# A nanobody against fructose-6-phosphate aldolase

The nanobody covers a surface of strands and flanking loops on fructose-6-phosphate aldolase from Bacteroidota, where aromatic and aliphatic side chains lie among charged ones. The target sequence may represent a single domain of the enzyme.

Target: MYILKVKGKAKIPDYIQIRDDNFVLVAYFRADRPLKNIEKFGFEGKEEALEALIKELPFGKPQKLEL

Starting nanobody: EVQLVESGGGLVQAGGSLRLFCAASGFTFSNYDVAWLRQAPGKRREWVAYIDYDGIPAYADSVRDRFTISRDNAKNTVSLQMNSLKPEDTAIYFCAAVKRVIVDETGLDSDLEHWGQGTQVTVSS

In silico complex, binder last:
Amino acid sequence: MYILKVKGKAKIPDYIQIRDDNFVLVAYFRADRPLKNIEKFGFEGKEEALEALIKELPFGKPQKLEL
Amino acid sequence: EVQLVESGGGLVQAGGSLRLFCAASGFTFSNYDVAWLRQAPGKRREWVAYIDYDGIPAYADSVRDRFTISRDNAKNTVSLQMNSLKPEDTAIYFCAAVKRVIVDETGLDSDLEHWGQGTQVTVSS
């Protein structure tokens, strides 16, 4: 899977995209909010690790998501 | 009807250049980020380049300094200039446009992103 942080502008906050191995969008949420239904992605119990990863992500550059 | 159409693909010798275009109809790119992806025979689709709605680009490491993504909102197009092409760049190239969300979304709908059908790029040695 891939994860991408997109930069907000004005009143639009920063967002996170999660994409599958074929780059199909599977989640799209605010970077300052938790991912809902995290067990669907196999990251149950890894909420803090995901939050820490998001804080360090560069903007606009998709990266492999491995937690 | 909403469509993305890629063009500009073809056959080129190694070291050559091509320019791909992604044209939108039925919507405007102004609130969209656009990505180029590619899929080589027998491989999974991989990300190549990304340009946000403000025109800020990002590139995969394998194409950095060889490819340039740009957008022209007046023509409703995004382009990918590919220089110093290698046989490893042979693939079907797709463009995808993703709408900037305004609210926190947990469900996805079909209007958030659009994909083109792809254009073939073949780089011969």

Numbering runs sequentially along each chain and follows no antibody scheme. All structures and binding changes come from a model's assessment of each variant's interface, not from measurement.

At the start, the binder's framework residues Leu37, Trp47 and Trp115 gather around target Phe23. CDR2 meets target Leu4, Val6, Lys9 and Gly60, while CDR3 lies across the strands bearing target Tyr15 and Tyr28. Each candidate is made from the best design so far, called the parent, and compared with it. All mutations are in the binder.

## 1. V98Y and L108A

These CDR3 mutations are predicted to destabilize the complex. Val98 rests against target Gln17 and Tyr28, whereas the larger tyrosine meets Phe23 instead. Leu108 spans target Leu25, Val26 and Ala27, of which alanine reaches only Leu25. Binder Lys99 also loses its backbone hydrogen bond to target Tyr28. Either mutation could be responsible.

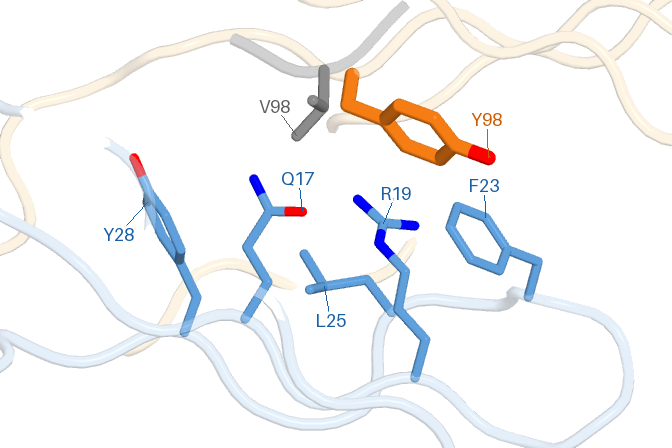
V98Y, with the old side chain in gray, the new in orange, and target residues including Gln17, Phe23 and Tyr28 in blue. Dashes in these pictures mark polar contacts in a single prediction; the text counts only contacts that most of the models share.

## 2. V98L and T106V

Predicted binding is about the same with V98L and T106V, so the parent stays. Leucine preserves the packing on target Gln17 and Tyr28. In CDR3, residue 106 leaves target Lys36 to lie against Tyr28 and pair with its backbone, but binder Glu113 loses its hydrogen bond to target Leu25. Gain and loss may cancel.

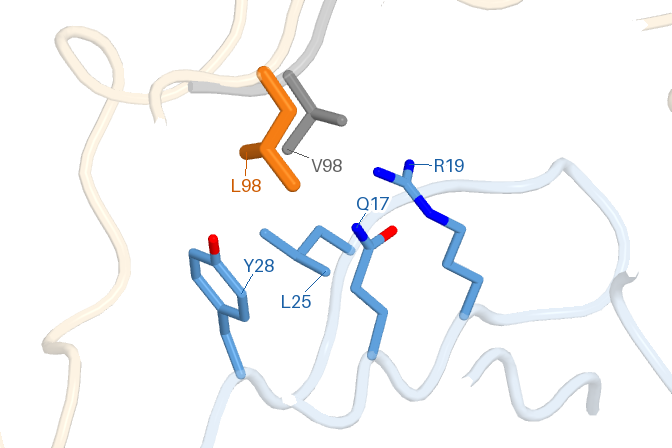
V98L beside target Gln17, Arg19, Leu25 and Tyr28.

## 3. R100D and L108F

With R100D and L108F in CDR3, the candidate is a poorer predicted binder. The parent's Arg100 lies against target Val6 and hydrogen-bonds to the backbone of Lys7. A short, negative aspartate is unlikely to do the same, but the complex cannot be modelled reliably, and the part played by Phe108 is unknown.

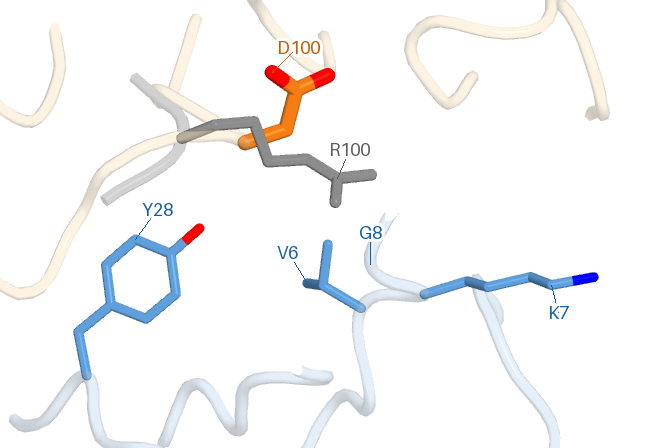
R100D with target Val6, Lys7, Gly8 and Tyr28.

## 4. V101F and L112F

The predicted effect of V101F and L112F is strongly negative. Both CDR3 residues only graze the target in the parent, Val101 near Ile12, Tyr15 and Tyr28, and Leu112 near Leu25 and Tyr28. Light contact need not mean room for an aromatic ring. Crowding is plausible, although no dependable structure is available to show it.

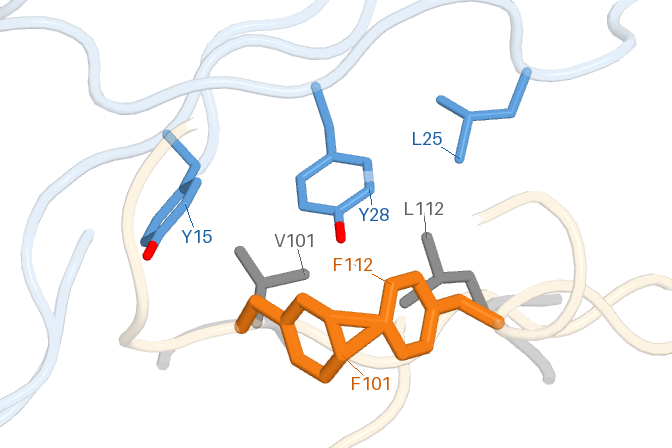
V101F and L112F near target Tyr15, Leu25 and Tyr28.

## 5. L112E and E113V

This CDR3 pair is predicted to bind far more weakly. The parent's Glu113 forms a salt bridge with target Arg19 and both packs against Leu25 and hydrogen-bonds to its backbone. Valine cannot supply those polar interactions, and L112E puts a charge beside hydrophobic target side chains. Both explanations are inferences, since the candidate's placement is uncertain.

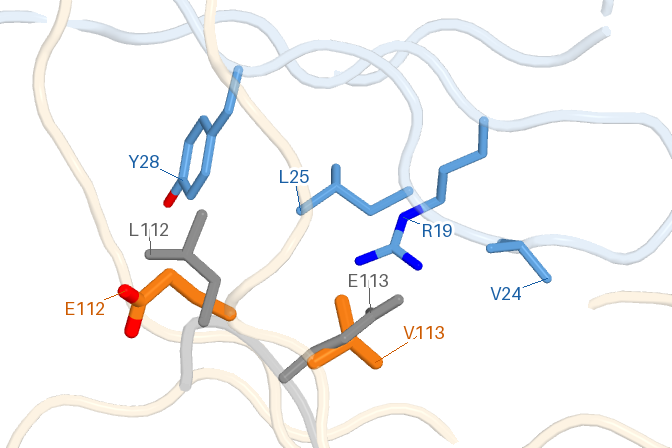
E113V and L112E laid onto the parent's pose, with target Arg19, Val24, Leu25 and Tyr28.

## 6. V101L and E113L

Predicted binding is much weaker with V101L and E113L. The model finds no trustworthy arrangement. Leucine approaches glutamate in size but cannot pair with target Arg19, so the missing carboxylate is a likely cause shared with candidate 5. Extra bulk at binder position 101 may contribute.

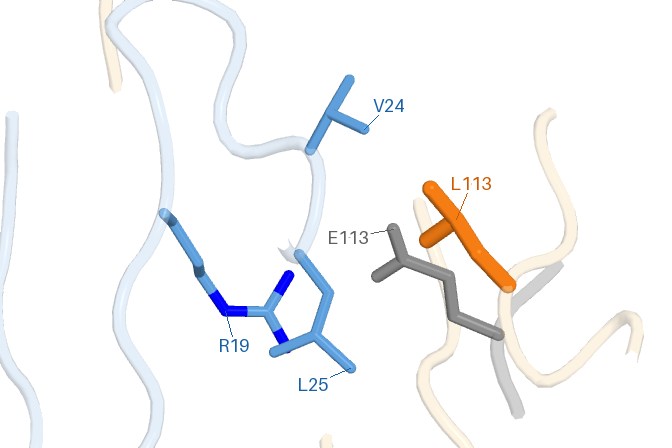
E113L next to target Arg19, Val24 and Leu25.

## 7. T106N and L112G

Together, T106N and L112G have a negative predicted effect. Asn106 gives up threonine's packing on target Lys36, Gly112 gives up leucine's light touch on target Leu25 and Tyr28, and neither finds a lasting partner. The backbone bond from binder Lys99 to target Tyr28 also disappears, perhaps because glycine loosens the loop.

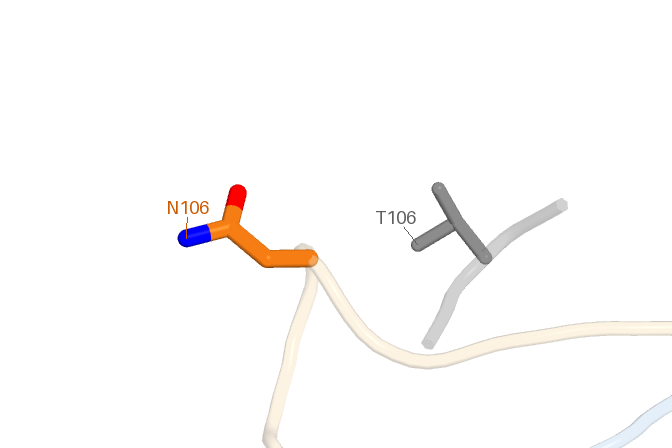
T106N, with the parent laid onto the new pose and no target residue near enough to draw.

## 8. V98I and V101E

V98I and V101E leave predicted binding essentially unchanged and are not kept. Ile98 holds target Gln17 but releases Tyr28, while Glu101 remains as peripheral as valine. Elsewhere, the binder gains contacts with target Gly8, Ile12 and Tyr15, and loses packing on Lys9 and hydrogen bonds to Leu25 and Tyr28. The exchange appears roughly even.

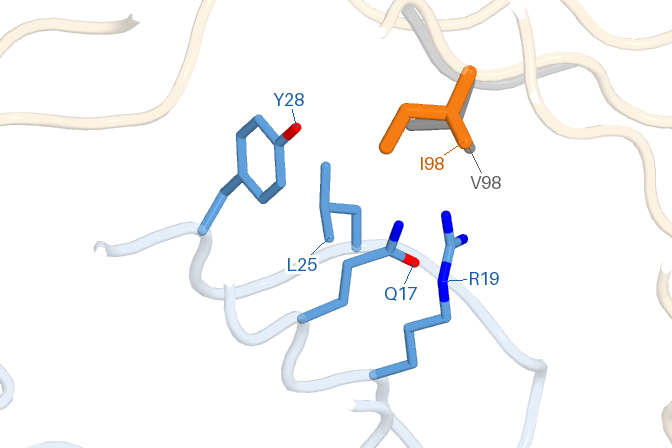
V98I among target Gln17, Arg19, Leu25 and Tyr28.

## 9. I102M and V103L

The predicted effect of these CDR3 mutations is neutral, and the parent stands. Ile102 only brushes target Tyr15, whereas methionine reaches Ile12 and Pro13. Leu103 keeps the backbone hydrogen bond to target Tyr15 and adds packing on Tyr15 and Tyr28. The contacts do not explain why this brings no benefit.

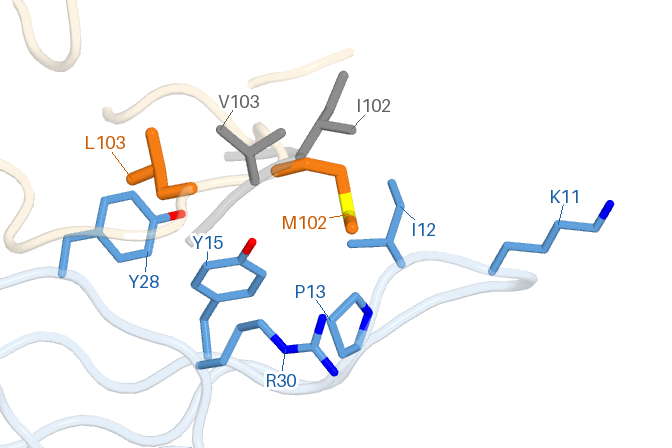
I102M and V103L with target Ile12, Pro13, Tyr15 and Tyr28.

## 10. T106V and L108F

Combining T106V with L108F is predicted to stabilize the complex, and this candidate becomes the parent. Residue 106 moves from target Lys36 to Tyr28. Phe108 keeps target Val26 and trades Leu25 and Ala27 for Phe41, an aromatic partner in a helix. Binder Trp47 also shifts from target Lys61 to Leu4 and Arg19.

Neither mutation is tested alone, so the credit cannot be divided. The result does suggest that R100D was the liability in candidate 3.

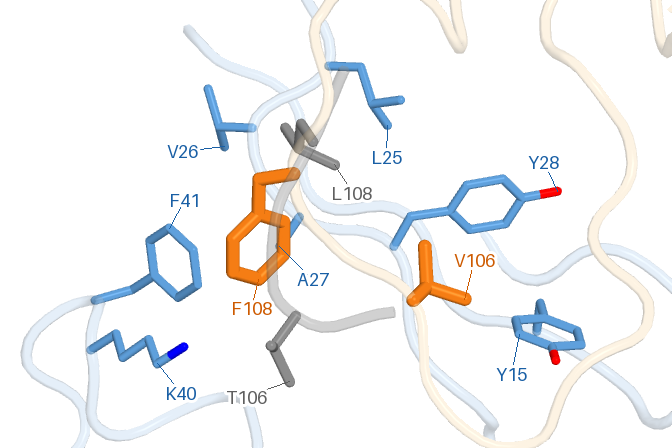
L108F and T106V with target Val26, Tyr28, Phe41 and their neighbors.

## 11. V98F and F108K

V98F with F108K gives a poorer predicted binder. Phe98 adds target Gln17 and Leu25 to valine's contact with Tyr28, but binder Trp47 and Tyr50 lose some packing. Lys108 bonds to the backbone of target Val26 without replacing the ring's packing on Val26 and Phe41. That loss may explain the result, though an aromatic residue at binder position 98 also accompanied the decline in candidate 1.

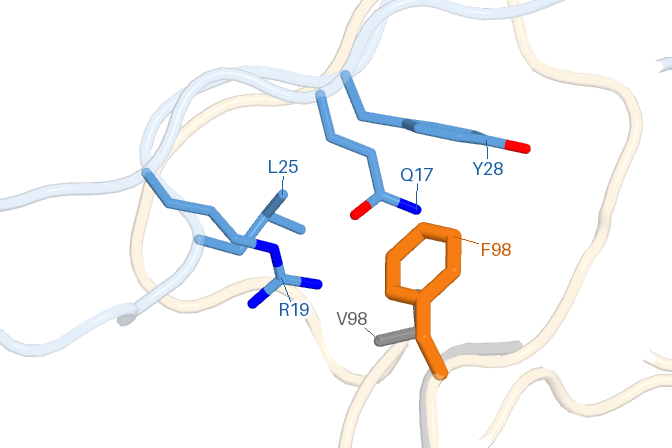
V98F against target Gln17, Arg19, Leu25 and Tyr28.

## 12. V101I and V103I

These conservative mutations make little difference to predicted binding and are not carried forward. Ile101 rests on target Tyr28 as valine does, and Ile103 retains the backbone hydrogen bond to target Tyr15. Binder Phe108 loses target Phe41, a cost possibly offset as binder Arg64 parts from the like-charged target Lys61.

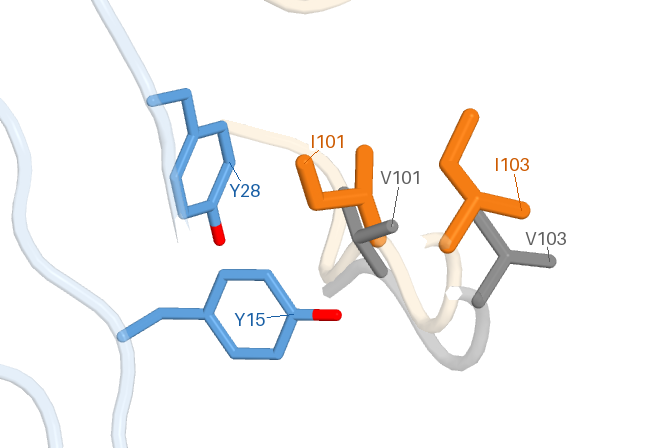
V101I and V103I beside target Tyr15 and Tyr28.

## 13. R100K and E113M

R100K and E113M are predicted to destabilize the complex severely, and the binding geometry is left unresolved. Lysine keeps the positive charge but lacks arginine's guanidinium group, the likely donor to the backbone of target Lys7. Methionine cannot form the salt bridge with target Arg19. As in candidates 5 and 6, a large decline accompanies removal of Glu113, which points to its carboxylate without isolating it.

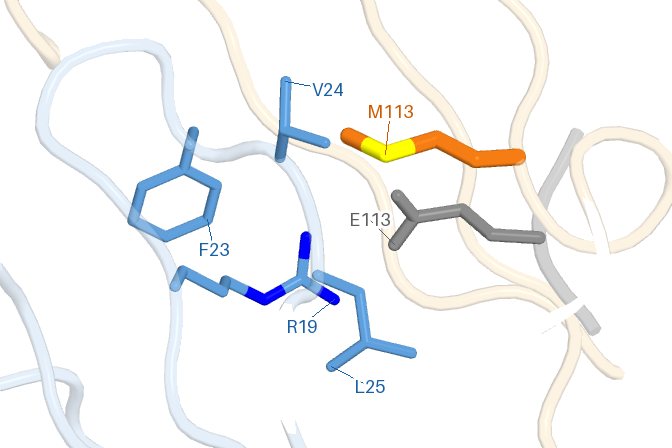
E113M with target Arg19, Phe23, Val24 and Leu25.

## 14. G107L and D109G

The candidate carrying G107L and D109G is predicted to bind more tightly and becomes the parent. Neither CDR3 position had a persistent target contact before. Now Leu107 lies against target Tyr28 and pairs with its backbone, while Gly109 pairs with the backbone of target Val26, so the loop runs along the strand's edge.

The neighbors shift too: binder Val106 leaves target Tyr28, and Phe108 exchanges target Val26 for Lys40. Glycine may allow the close approach while leucine covers the aromatic ring.

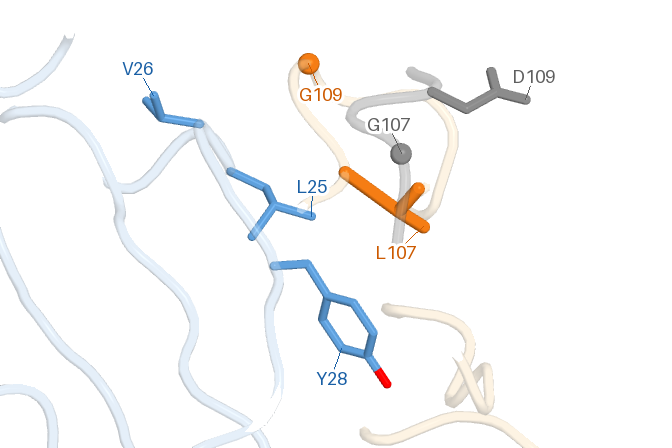
G107L and D109G alongside target Leu25, Val26 and Tyr28.

## 15. Y59W and V106L

Predicted binding holds level with Y59W and V106L, leaving the parent in place. In CDR2, tryptophan merely skims target Lys61, as tyrosine does. Val106 now sits against target Phe29, and leucine extends that contact to Phe41. More hydrophobic bulk here seems to offer little.

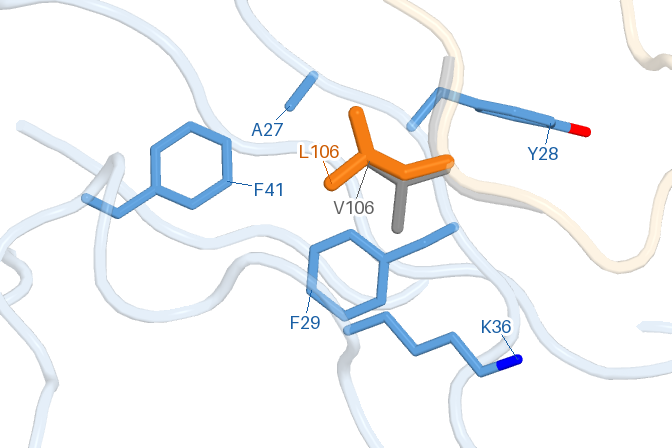
V106L near target Phe29, Lys36 and Phe41.

## 16. Y53W and L107K

Y53W with L107K is a comparable predicted binder and is not adopted. In CDR2, Trp53 keeps target Ile12 and replaces tyrosine's hydrogen bond to the Lys9 backbone with packing on that residue. Lys107 loses the packing on target Tyr28 but preserves the backbone pairing, which may matter more than the side chain at this position.

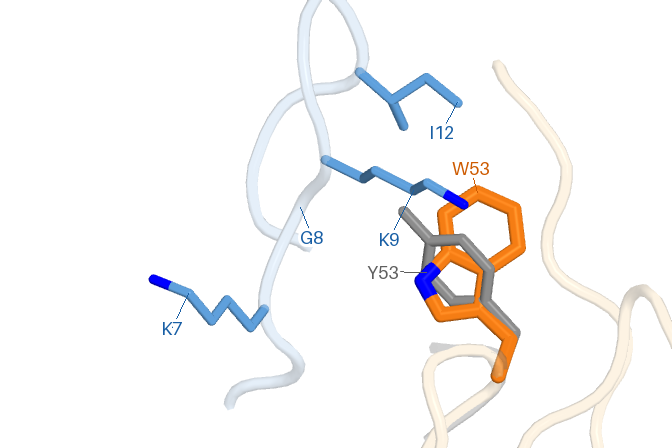
Y53W with target Lys7, Gly8, Lys9 and Ile12.

## 17. Y53F and V106T

The predicted effect of Y53F and V106T is positive, and both pass into the new parent. Phe53 stays on target Ile12, although without a hydroxyl it loses the bond to Lys9. Thr106 keeps target Phe29, adds packing on Lys36 and hydrogen-bonds to that residue's backbone. Binder Phe108 moves from target Lys40 to Lys36 and Asn37.

Threonine, the starting residue, offers valine's shape plus a hydroxyl. That may suit the rearranged loop, though Y53F could share the credit.

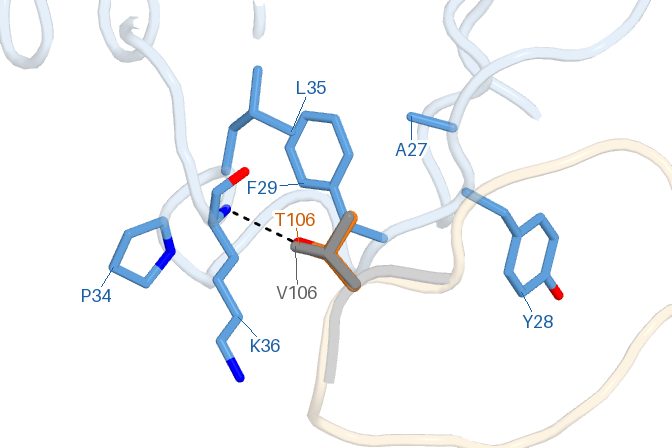
V106T beside target Phe29, Pro34, Leu35 and Lys36.

## 18. D33Y and V101I

Predicted binding is weaker with D33Y and V101I. In CDR1, Asp33 hardly reaches target Val6 and Gln17, whereas tyrosine settles on Val6. Ile101 keeps valine's backbone bond to target Tyr28 but loses the packing there and the bond to Tyr15. The salt bridge from binder Arg44 to target Asp21 also goes, along with CDR2 packing on target Lys9 and Ile12. V101I was tolerated in candidate 12, which casts suspicion on Tyr33, although the parent then differed.

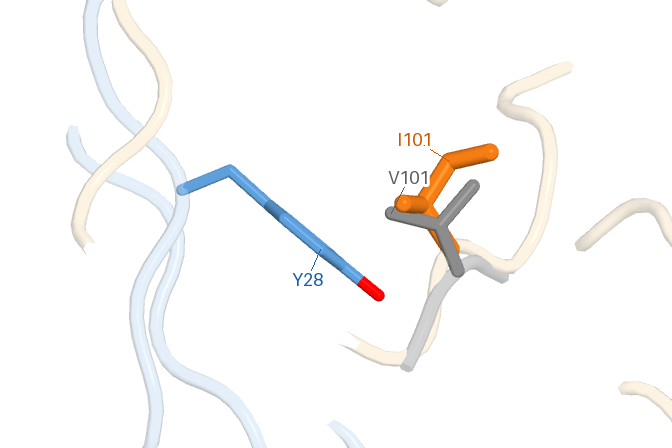
V101I next to target Tyr28.

## 19. F108L and G109F

F108L and G109F make a much poorer predicted binder. Phe108 nestles among target Ala27, Lys36, Asn37 and Phe41, but leucine holds none of them. Phe109 spreads over target Leu25 through Tyr28, yet lacks glycine's backbone bond to Val26, and binder Trp47 and Tyr50 lose some of their packing. The new ring probably displaces the loop, a cost that fresh contacts with target Lys9 and Lys61 do not appear to repay.

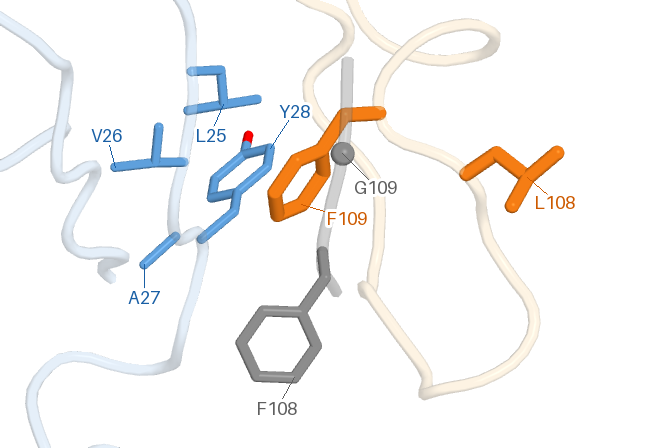
G109F and F108L, with the parent laid onto the new pose, beside target Leu25, Val26, Ala27 and Tyr28.

## The resulting design and the target's preferences

Candidate 17 is the best overall, with a confidently modelled interface and far stronger predicted binding than the start. It carries Y53F, G107L, L108F and D109G, with Thr106 restored.

Final nanobody: EVQLVESGGGLVQAGGSLRLFCAASGFTFSNYDVAWLRQAPGKRREWVAYIDFDGIPAYADSVRDRFTISRDNAKNTVSLQMNSLKPEDTAIYFCAAVKRVIVDETLFGSDLEHWGQGTQVTVSS

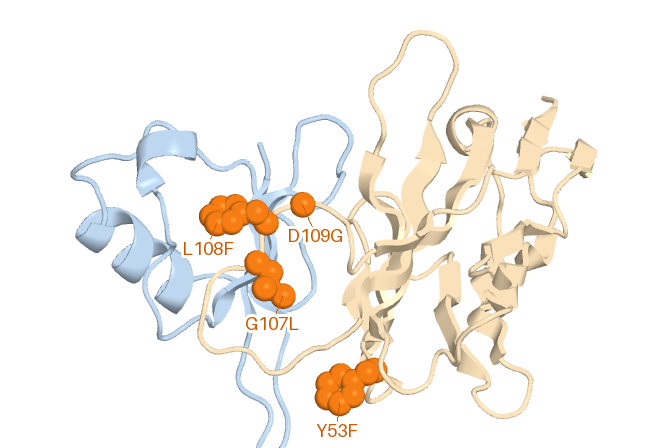
The final complex, with the target in pale blue, the binder in pale orange and side chains that differ from the start as orange spheres.

The predictions favor a CDR3 that pairs its backbone with target Val26 and Tyr28, through binder position 107 and a glycine at 109. Beside this pairing, they favor an aromatic ring at 108 reaching target Phe41, and threonine at 106 bonding to target Lys36. They also favor keeping binder Glu113 against target Arg19, and Arg100 against target Val6 and Lys7. Phenylalanine suffices at binder position 53 to cover target Ile12. The framework's hydrophobic cluster around target Phe23 and the salt bridges to target Lys9, Asp21, Arg30, Arg33 and Lys61 complete the interface, though the binder residues involved were never varied.

Because the mutations come in pairs, preferences at single positions remain inferences. Binder positions 98, 101 and 112 appear well served by modest aliphatic side chains, while enlarging 102 and 103 adds little. The predictions disfavor aromatic rings at 33, 98, 101, 109 and 112, hydrophobic replacements for Glu113, and added packing that costs the backbone pairing with the target strand.